# Fitting a nanobody to a helix and loop of a fungal GTPase

The site on this target, a small monomeric GTPase from the fungal family Mycenaceae, poses a problem of mixed chemistry. A helix displays arginines beside hydrophobic side chains, the following loop mixes acidic residues with phenylalanine and leucines, and a strand adds small hydroxyl groups. A binder must cover the oily patches without stranding the charged and polar groups between them.

Target sequence: MSSDTLVTNDRDAWTIALVGAPGVGKTRFISRFVLDDFEGLLESSTIKQGFSRQLLVDGQITIVTLLDVYPGTNDVDVEETLLRDADAFILMYSTTSPYSLQDVVAHTRAVRRACGHDPLLSLVANQCDRPAQDQEVSRVEGAALARELDCVFAEASAKTGAGVQDIARDLVRRLRARKQQSGGTKPGRRVWGYLTRR

Starting nanobody: QVQLVESGGGLVQAGGSLRLSCAASGFAISEAIVYWYRQAPGKEREWVAAINRSGTKMRYADSVKGRFTISRDNAKNTVYLQMNSLKPEDTAVYYCNVLLMGDDGGLEKYWGQGTQVTVSA

Predicted starting complex, target first:
């Protein structure tokens, strides 16, 4: 049955919160996400503190909303409603600011507290349009922190767009995988749904 | 500073063809996603076509697929909409619209003034 996977049942929607200190490049990252490569019909809209667009991931259309969390403040007091409503998280720091890397620890704690579950996290090192001589946080330092925080590490340049779409696609893949595992992992409950509907 | 000027509209008989142009100034067209929209009398504006920033991906509304083609010429800083097999229901004012990154890193939208396309039966 060649067309059953392309029907409305395959169009998922995910909210990803972009968490980080002011100045790490969140606004430019979101703009690159919206502006770089599209696979489906683009409908960009402002919702709350972010933008939504269609994205094609592994042959399936998804709607991704990026939320800018930490709007205009320097403290770690993040609005708990935004964190609770998000499906996954990008913890962003700038490779030119060791202080922004230190903030990630507090942000990770806030996210885990708000979710009550083990959230899907990616730690993203953003180059923030700075020359290489301005780099103050090494890749090794960032990757080590990601391992300590038990999250996936990725690099991006909001200036060039490098990594931006791949980070979003990776999170969608991980979210889809978690949803299928949750739906199929509990014995004797509702596991029979999709596979047993014959 | 940013300007979009549409041209190429006019009156054409059903089955005919027109090529619309959207000439940009104040920015490089390769930095933007470019959309074509249209608005028929008494109707809401509707999306028609889009081309991505690299010019490698194009999308079309179902009502125009196979008849319309969006393309871009970076050297002329211009986007085109080739409209073939025109029907009376294609009669509308056609607008180009761009989405690009402003100096502060945020998204900005700009619209052209529109060009009239009239398709007679």
């Amino acid at each position: 049955m060649s067309s059953d996977t392309l029907v409305t049942n395959d169009r998922d929607a995910w909210t990803i919160a972009l968490v980080g200190a002011p100045g790490v490049g969140k606004t430019r990252f979101i703009s690159r996400f919206v502006l770089d490569d599209f696979e489906g019909l683009l409908e960009s809209s402002t919702i709350k503190q972010g933008f939504s667009r269609q994205l094609l991931v592994d042959g399936q259309i998804t709607i991704v909303t990026l939320l800018d969390v930490y709007p205009g403040t320097n403290d770690v007091d993040v609005e708990e409603t935004l964190l609770r409503d998000a499906d996954a998280f990008i913890l962003m720091y700038s490779t030119t600011s060791p202080y922004s890397l230190q903030d990630v620890v507090a942000h990770t704690r806030a996210v885990r507290r708000a979710c009550g579950h083990d959230p899907l996290l990616s730690l993203v090192a953003n180059q923030c349009d700075r020359p290489a001589q301005d780099q103050e946080v090494s890749r090794v330092e960032g990757a080590a922190l990601a391992r300590e925080l038990d999250c996936v590490f990725a690099e991006a340049s909001a200036k060039t767009g490098a990594g931006v779409q791949d980070i979003a696609r990776d999170l969608v893949r991980r979210l889809r995988a978690r949803k299928q595992q949750s739906g199929g992992t509990k014995p004797g409950r509702r596991v029979w749904g999709y596979l047993t509907r014959r | 500073q940013v300007q979009l000027v549409e041209s190429g509209g006019g009156l054409v008989q059903a089955g005919g063809s027109l090529r619309l142009s959207c000439a940009a100034s104040g920015f490089a067209i390769s930095e933007a996603i470019v959309y074509w929209y249209r608005q028929a009398p008494g109707k809401e504006r509707e999306w028609v076509a889009a081309i991505n920033r690299s010019g490698t991906k194009m999308r079309y509304a179902d009502s125009v697929k196979g008849r319309f083609t969006i393309s871009r010429d970076n050297a002329k800083n211009t986007v085109y909409l080739q409209m073939n097999s025109l029907k009376p229901e294609d009669t509308a004012v056609y607008y180009c619209n761009v989405l690009l990154m402003g100096d502060d890193g945020g998204l900005e939208k700009y619209w052209g003034q529109g060009t009239q396309v009239t398709v007679s039966a």

All structures and outcomes here are computed, with each effect drawn from comparing predicted interfaces rather than from measurement. Numbering runs sequentially along each chain and follows no antibody scheme.

In the starting model, the binder's CDR3 lies on the target helix, with Met101 and Leu107 both against target Ser31 and Leu35. CDR2 meets the acidic loop, where binder Arg53 pairs with target Asp36, and binder Lys57 and Arg59 with target Glu39. Each round edits the working design, the best nanobody so far.

## Round 1

Note: I51M + K109R is expected to strengthen the complex with the target. Binder Ile51 in CDR2 only grazes target Phe38, and Lys109 in CDR3 only grazes target Ser44. Neither replacement makes a lasting contact, so the contacts leave the gain unexplained. Both edits enter the working design.

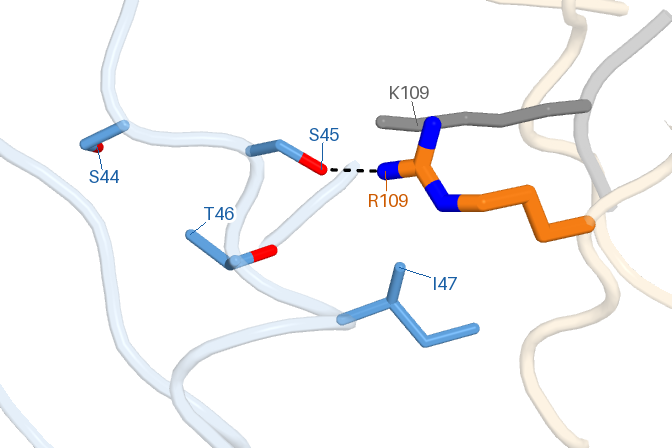
K109R near target Ser44, Ser45 and Thr46, with the old side chain gray, the new one orange and target residues blue. The close-ups each come from a single predicted structure, whose polar contacts are dashed; the text counts only contacts that most of the models share.

## Round 2

Put simply, Y35N + R109K is predicted to make this binder stick much less tightly. The variant has no reliable docking position. Neither Tyr35 in CDR1 nor Arg109 steadily touches the target in the working design, so the cause may be indirect, such as lost support for the binder's loops when the ring is removed.

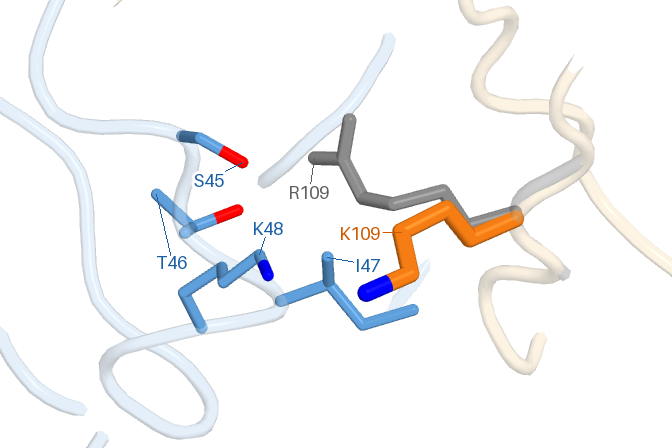
R109K overlaid on the earlier pose, near target Thr46, Ile47 and Lys48.

## Round 3

When you put M101Q + L107W into the binder, predicted affinity falls sharply. Met101 normally lies along target Arg28, Ser31, Arg32 and Leu35, while Leu107 covers target Ser31, Val34 and Leu35. Glutamine is more polar and tryptophan much bulkier, so either could spoil this fit, but the variant cannot be placed well enough to tell.

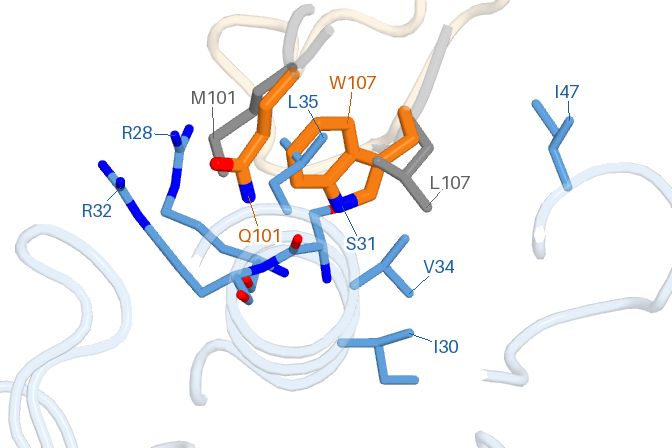
M101Q + L107W overlaid on the earlier pose, by target Arg28, Ser31, Arg32, Val34 and Leu35.

## Round 4

Note: G106R + R109K is expected to weaken the complex. Gly106 in CDR3 skims target Thr27 and Ser31, Arg109 has no steady partner, and the variant's placement is uncertain. Glycine allows backbone angles that arginine disfavors, which may matter here, although both rounds that restore Lys109 fare poorly.

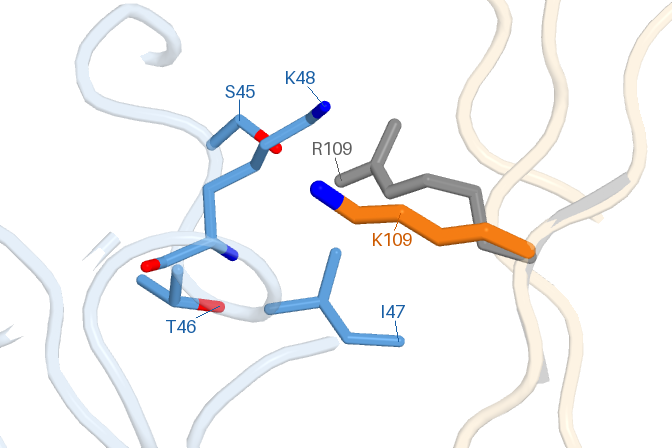
R109K superimposed on the earlier pose, beside target Ser45, Thr46 and Lys48.

## Round 5

Put simply, D104S + R109L loosens the modelled binding. Asp104 in CDR3 brushes target Arg28, so serine may forfeit a weak electrostatic attraction. Leucine removes a charge at 109, where arginine has no lasting target contact. With no dependable pose, neither effect can be separated out.

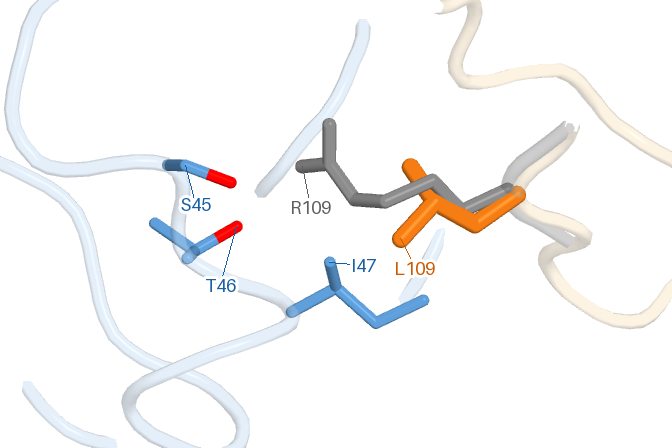
R109L laid onto the earlier pose, near target Ser45, Thr46 and Ile47.

## Round 6

When you put R59G + R109E into the binder, predicted affinity rises. Arg59 in CDR2 by now only brushes target Gly40 and Leu41, and its glycine replacement just reaches target Leu42. Glu109 forms a salt bridge with target Lys48, a pairing unavailable to arginine.

The pose also shifts. Binder Asn52 and the backbone of Arg53 gain hydrogen bonds to target Asp37, and framework Trp47 settles on target Ser44, while binder Ile33 and Asn52 leave target Phe38. Removing a long side chain may allow this reseating, and the new charge pair may stabilize it. Both edits are carried forward.

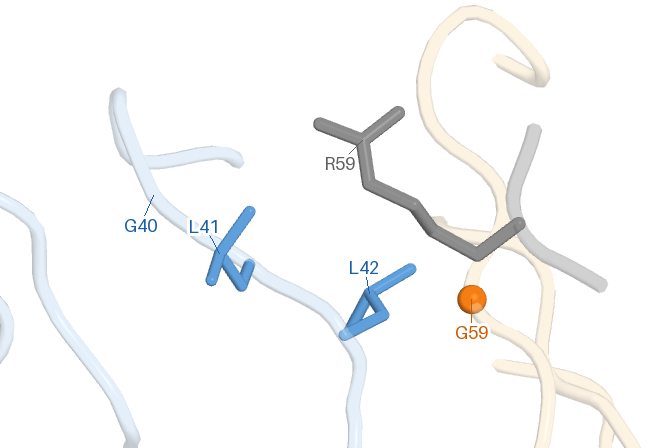
R59G beside target Gly40, Leu41 and Leu42.

## Round 7

Note: M51I + G59R is expected to weaken the complex. Ile51 loses methionine's light touch on target Leu42. The restored Arg59 lies against target Phe38 and Gly40 and hydrogen-bonds to the backbone of Glu39, with which binder Lys57 forms a salt bridge. However, the binder moves, giving up the Asn52 bond to target Asp37 and the packing of Trp47 and Ala50. Attractive new contacts apparently need not repay those they displace.

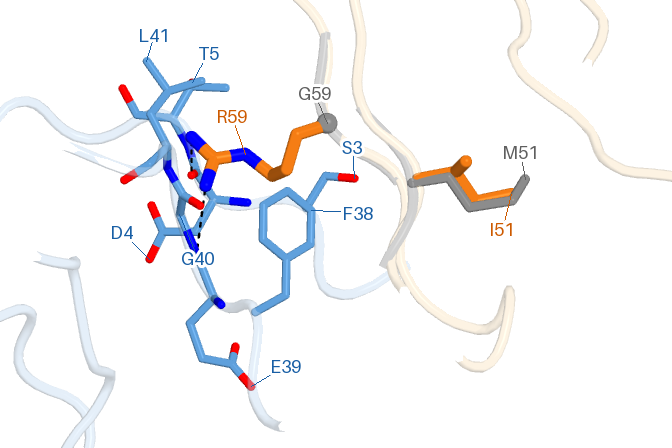
M51I + G59R near target Phe38, Glu39 and Gly40, with the old binder laid onto the new pose.

## Round 8

Put simply, R53Y + L107K is predicted to make the binder stick far less tightly. Binder Arg53 sits near the like charge of target Arg32, but it also rests on target Leu35 and pairs with Asp36. Tyrosine cannot keep that salt bridge, and lysine at 107 would bring a charge to target Val34, Leu35 and Phe51. Either is a plausible cause, though no trustworthy pose emerges.

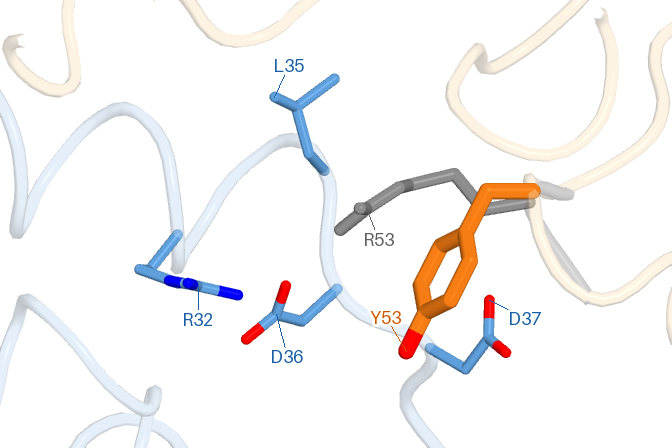
R53Y overlaid on the earlier pose, among target Arg32, Leu35, Asp36 and Asp37.

## Round 9

When you put N97T + L107F into the binder, modelled affinity drops steeply. Asn97, at the base of CDR3, hardly reaches target Lys48, whereas Leu107 fits closely against the helix. Phenylalanine stays hydrophobic, yet the variant finds no convincing position. Shape may therefore matter at 107, although threonine could also disturb the loop.

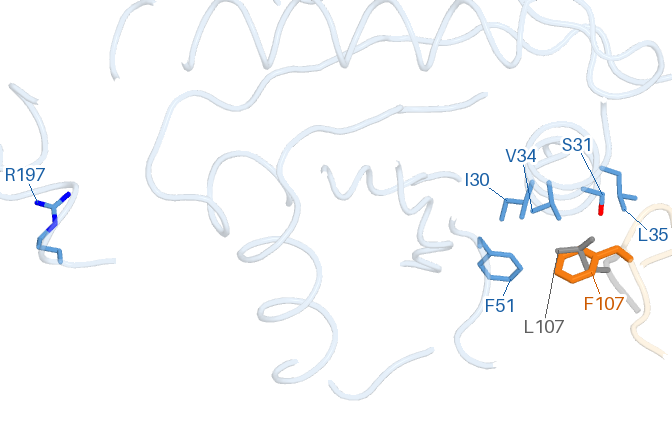
L107F by target Ser31, Val34, Leu35 and Phe51.

## Round 10

Note: R53W + M101E is expected to weaken the complex greatly. Tryptophan removes the charge that pairs binder Arg53 with target Asp36. Glutamate could suit the target arginines beside Met101, but it offers less hydrophobic cover for target Leu35. The docking is too uncertain to show either trade.

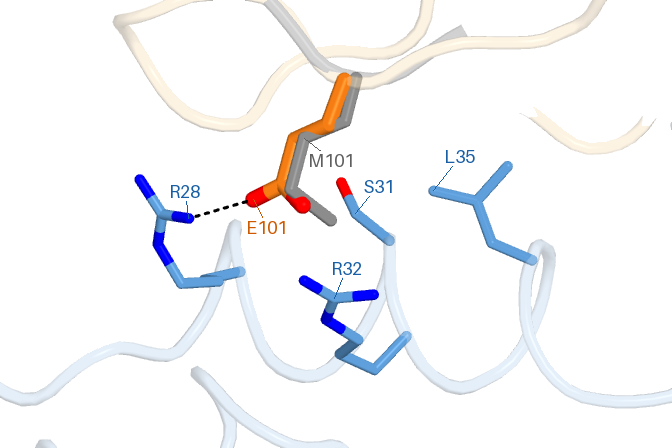
M101E by target Arg28, Ser31, Arg32 and Leu35.

## Round 11

Put simply, G59R + M101E makes the predicted grip looser. This time Glu101 does form salt bridges with target Arg28 and Arg32, in place of methionine's packing along the helix. Arg59 merely grazes target Leu41, while binder Ala50 leaves target Leu42 and the Arg53 backbone releases target Asp37. Exposed salt bridges compete with water and may not replace hydrophobic packing, but Arg59 could also account for the loss.

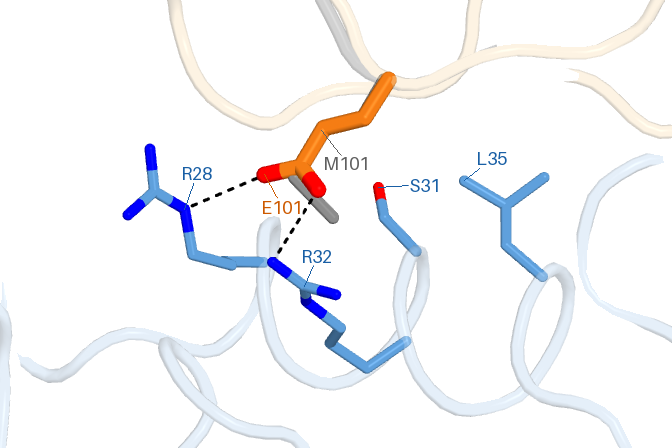
M101E alongside target Arg28, Arg32 and Leu35.

## Round 12

When you put L99R + L100R into the binder, predicted affinity falls. In CDR3, Leu99 rests against target Lys48, whereas Arg99 only skims target Val34, Leu35, Ile47 and Gly50. Position 100 barely meets target Leu35 either way. The pose shifts, and binder Leu107 stops packing on target Ser31. The added positive charges probably suit these largely nonpolar surroundings poorly.

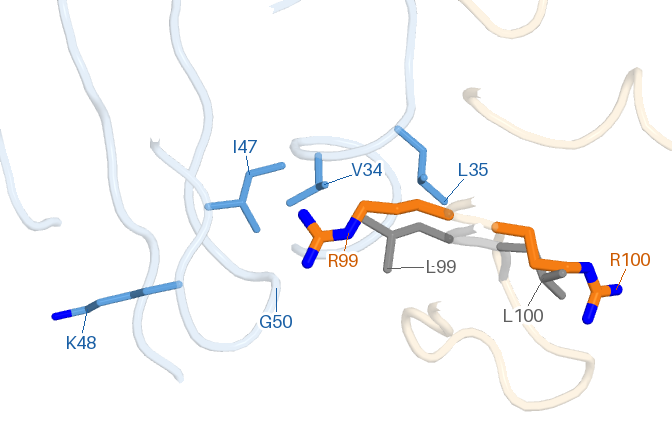
L99R + L100R near target Val34, Leu35, Ile47 and Lys48.

## Round 13

Note: Y35Q + M51I is expected to strengthen the complex. Where Tyr35 has no steady contact, Gln35 hydrogen-bonds to the backbone of target Ser44. Glutamine reaches farther than the asparagine tried in round 2, which may help. Position 51 only exchanges a light touch on target Leu42 for one on Leu41.

As the pose shifts, framework Tyr37 bonds to target Glu43, binder Lys57 bonds to the backbone of target Phe38, and binder Ala50 moves from target Leu42 to Leu41. Binder Trp47 leaves target Ser44, and the Arg53 backbone lets go of target Asp37. The new hydrogen bonds plausibly outweigh these losses, though neither edit is tested alone. Both join the working design.

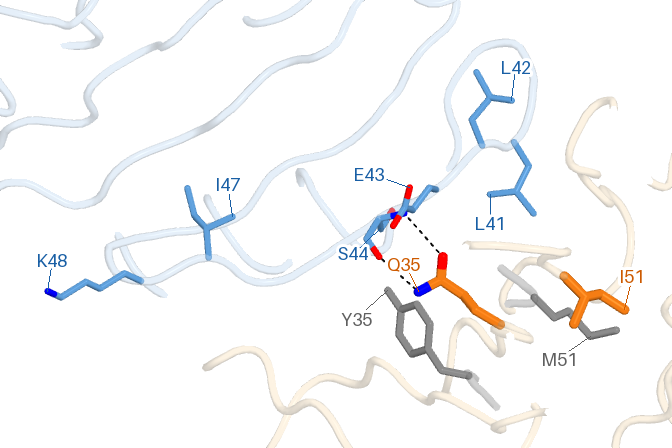
Y35Q + M51I near target Leu41, Leu42, Glu43 and Ser44.

## Round 14

Put simply, I33F + G105V is predicted to make binding much looser. Ile33 in CDR1 covers target Leu35, but phenylalanine lies against target Leu41 and Ser44 instead. Val105 loses the backbone hydrogen bond that glycine makes to target Ser31. Binder Met101 also leaves target Leu35, and Tyr37 and Lys57 lose their bonds to the target backbone, suggesting that the added bulk unsettles the wider interface.

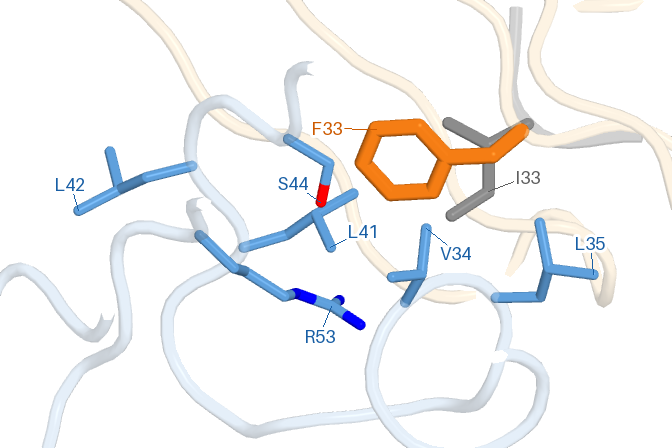
I33F among target Leu35, Leu41 and Ser44.

## Round 15

When you put A50P + G105L into the binder, computed affinity falls. Pro50 in CDR2 rests on target Leu41 just as alanine does. Leu105 keeps the backbone bond to target Ser31 and adds packing on target Arg28, so the contacts do not explain the decline. Backbone strain from gaining proline or losing glycine is one possibility.

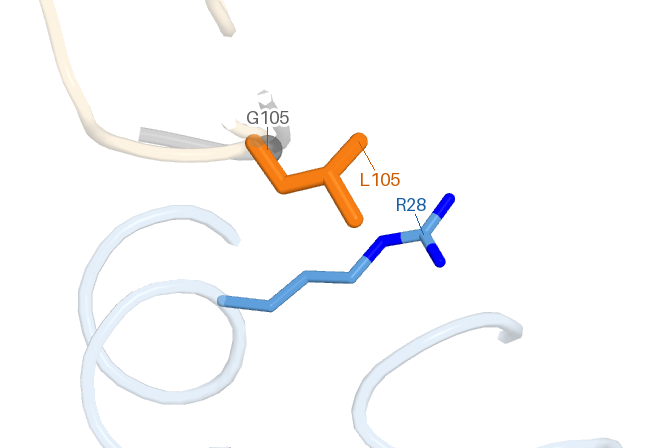
G105L next to target Arg28.

## Round 16

Note: I33L + L99I is expected to weaken the complex severely. Ile33 packs against target Leu35, and Leu99 now packs against target Ser44. Both replacements lose that packing and merely brush target Leu35. Leucine and isoleucine are isomers, so the result suggests that where a side chain branches can matter even when its size is unchanged.

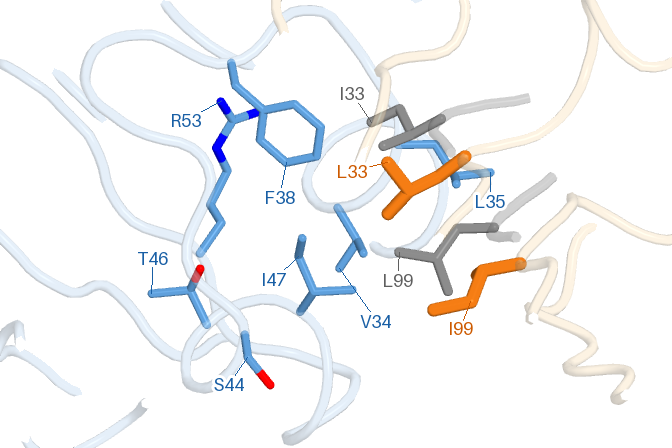
I33L + L99I near target Val34, Leu35 and Ser44.

## Round 17

Put simply, N52S + G106P makes the modelled binder stick far less tightly. Asn52 in CDR2 hydrogen-bonds to target Asp37 and lies on Leu41, while the shorter serine hardly reaches either. Binder Ser54 takes up a bond to target Asp37, and Lys57 trades its bond to the target Phe38 backbone for packing on Leu41. Pro106 skims target Thr27 and Ser31 as glycine does, but may stiffen CDR3 unfavorably.

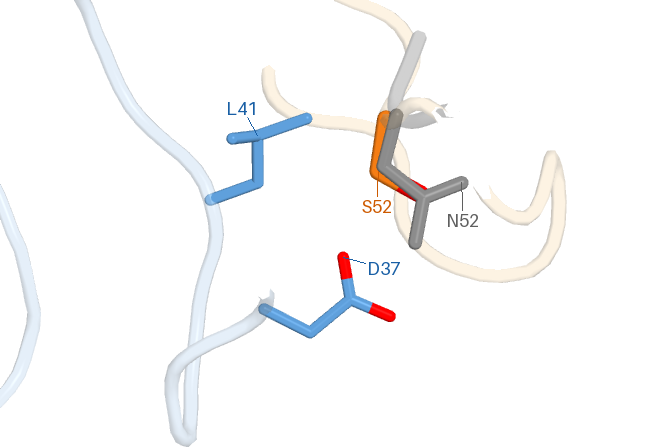
N52S beside target Asp37 and Leu41.

## The resulting design

The best design is that of round 13, which differs from the start by Y35Q + R59G + K109E, with position 51 back at isoleucine. It is predicted to bind far better than the starting nanobody, and its modelled interface is moderately confident.

Final nanobody: QVQLVESGGGLVQAGGSLRLSCAASGFAISEAIVQWYRQAPGKEREWVAAINRSGTKMGYADSVKGRFTISRDNAKNTVYLQMNSLKPEDTAVYYCNVLLMGDDGGLEEYWGQGTQVTVSA

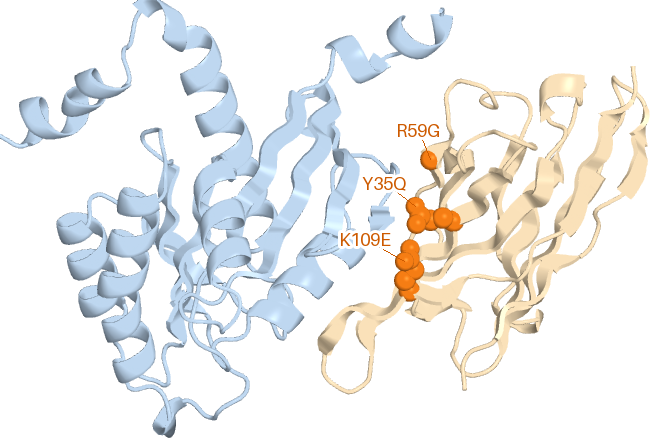
The final complex, with the target pale blue, the binder pale orange and side chains that differ from the start as orange spheres.

## What this target wants

Because the edits come in pairs, each preference is an inference. On the target helix, the predictions favor closely fitted aliphatic side chains: binder Ile33, Met101 and Leu107 around target Leu35, with Leu107 also reaching Val34 and Phe51. The backbones of binder Gly105 and Leu107 bond to target Ser31, and the favored designs keep glycine at 105 and 106.

Along the target loop, the predictions favor binder Arg53 opposite Asp36, the Asn52 amide at Asp37, Lys57 at the Phe38 backbone and a small Ala50 against Leu41, with glycine at binder position 59. Toward the strand, they favor binder Gln35 and Tyr37 bonding to the target Ser44 backbone, Tyr37 and Trp47 against target Glu43, and Leu99 on target Ser44. Binder Glu109 bonds to target Thr46 in the final pose, having earlier paired with Lys48.

The predictions argue against aromatic or charged replacements at 107, polar ones at 101, aromatics at 53, arginines at 99 and 100, and a return to arginine at 59. Even exchanging leucine and isoleucine at 33 and 99 is disfavored. They favor preserving the hydrophobic fit on the helix while matching polar groups to the loop and strand beside it.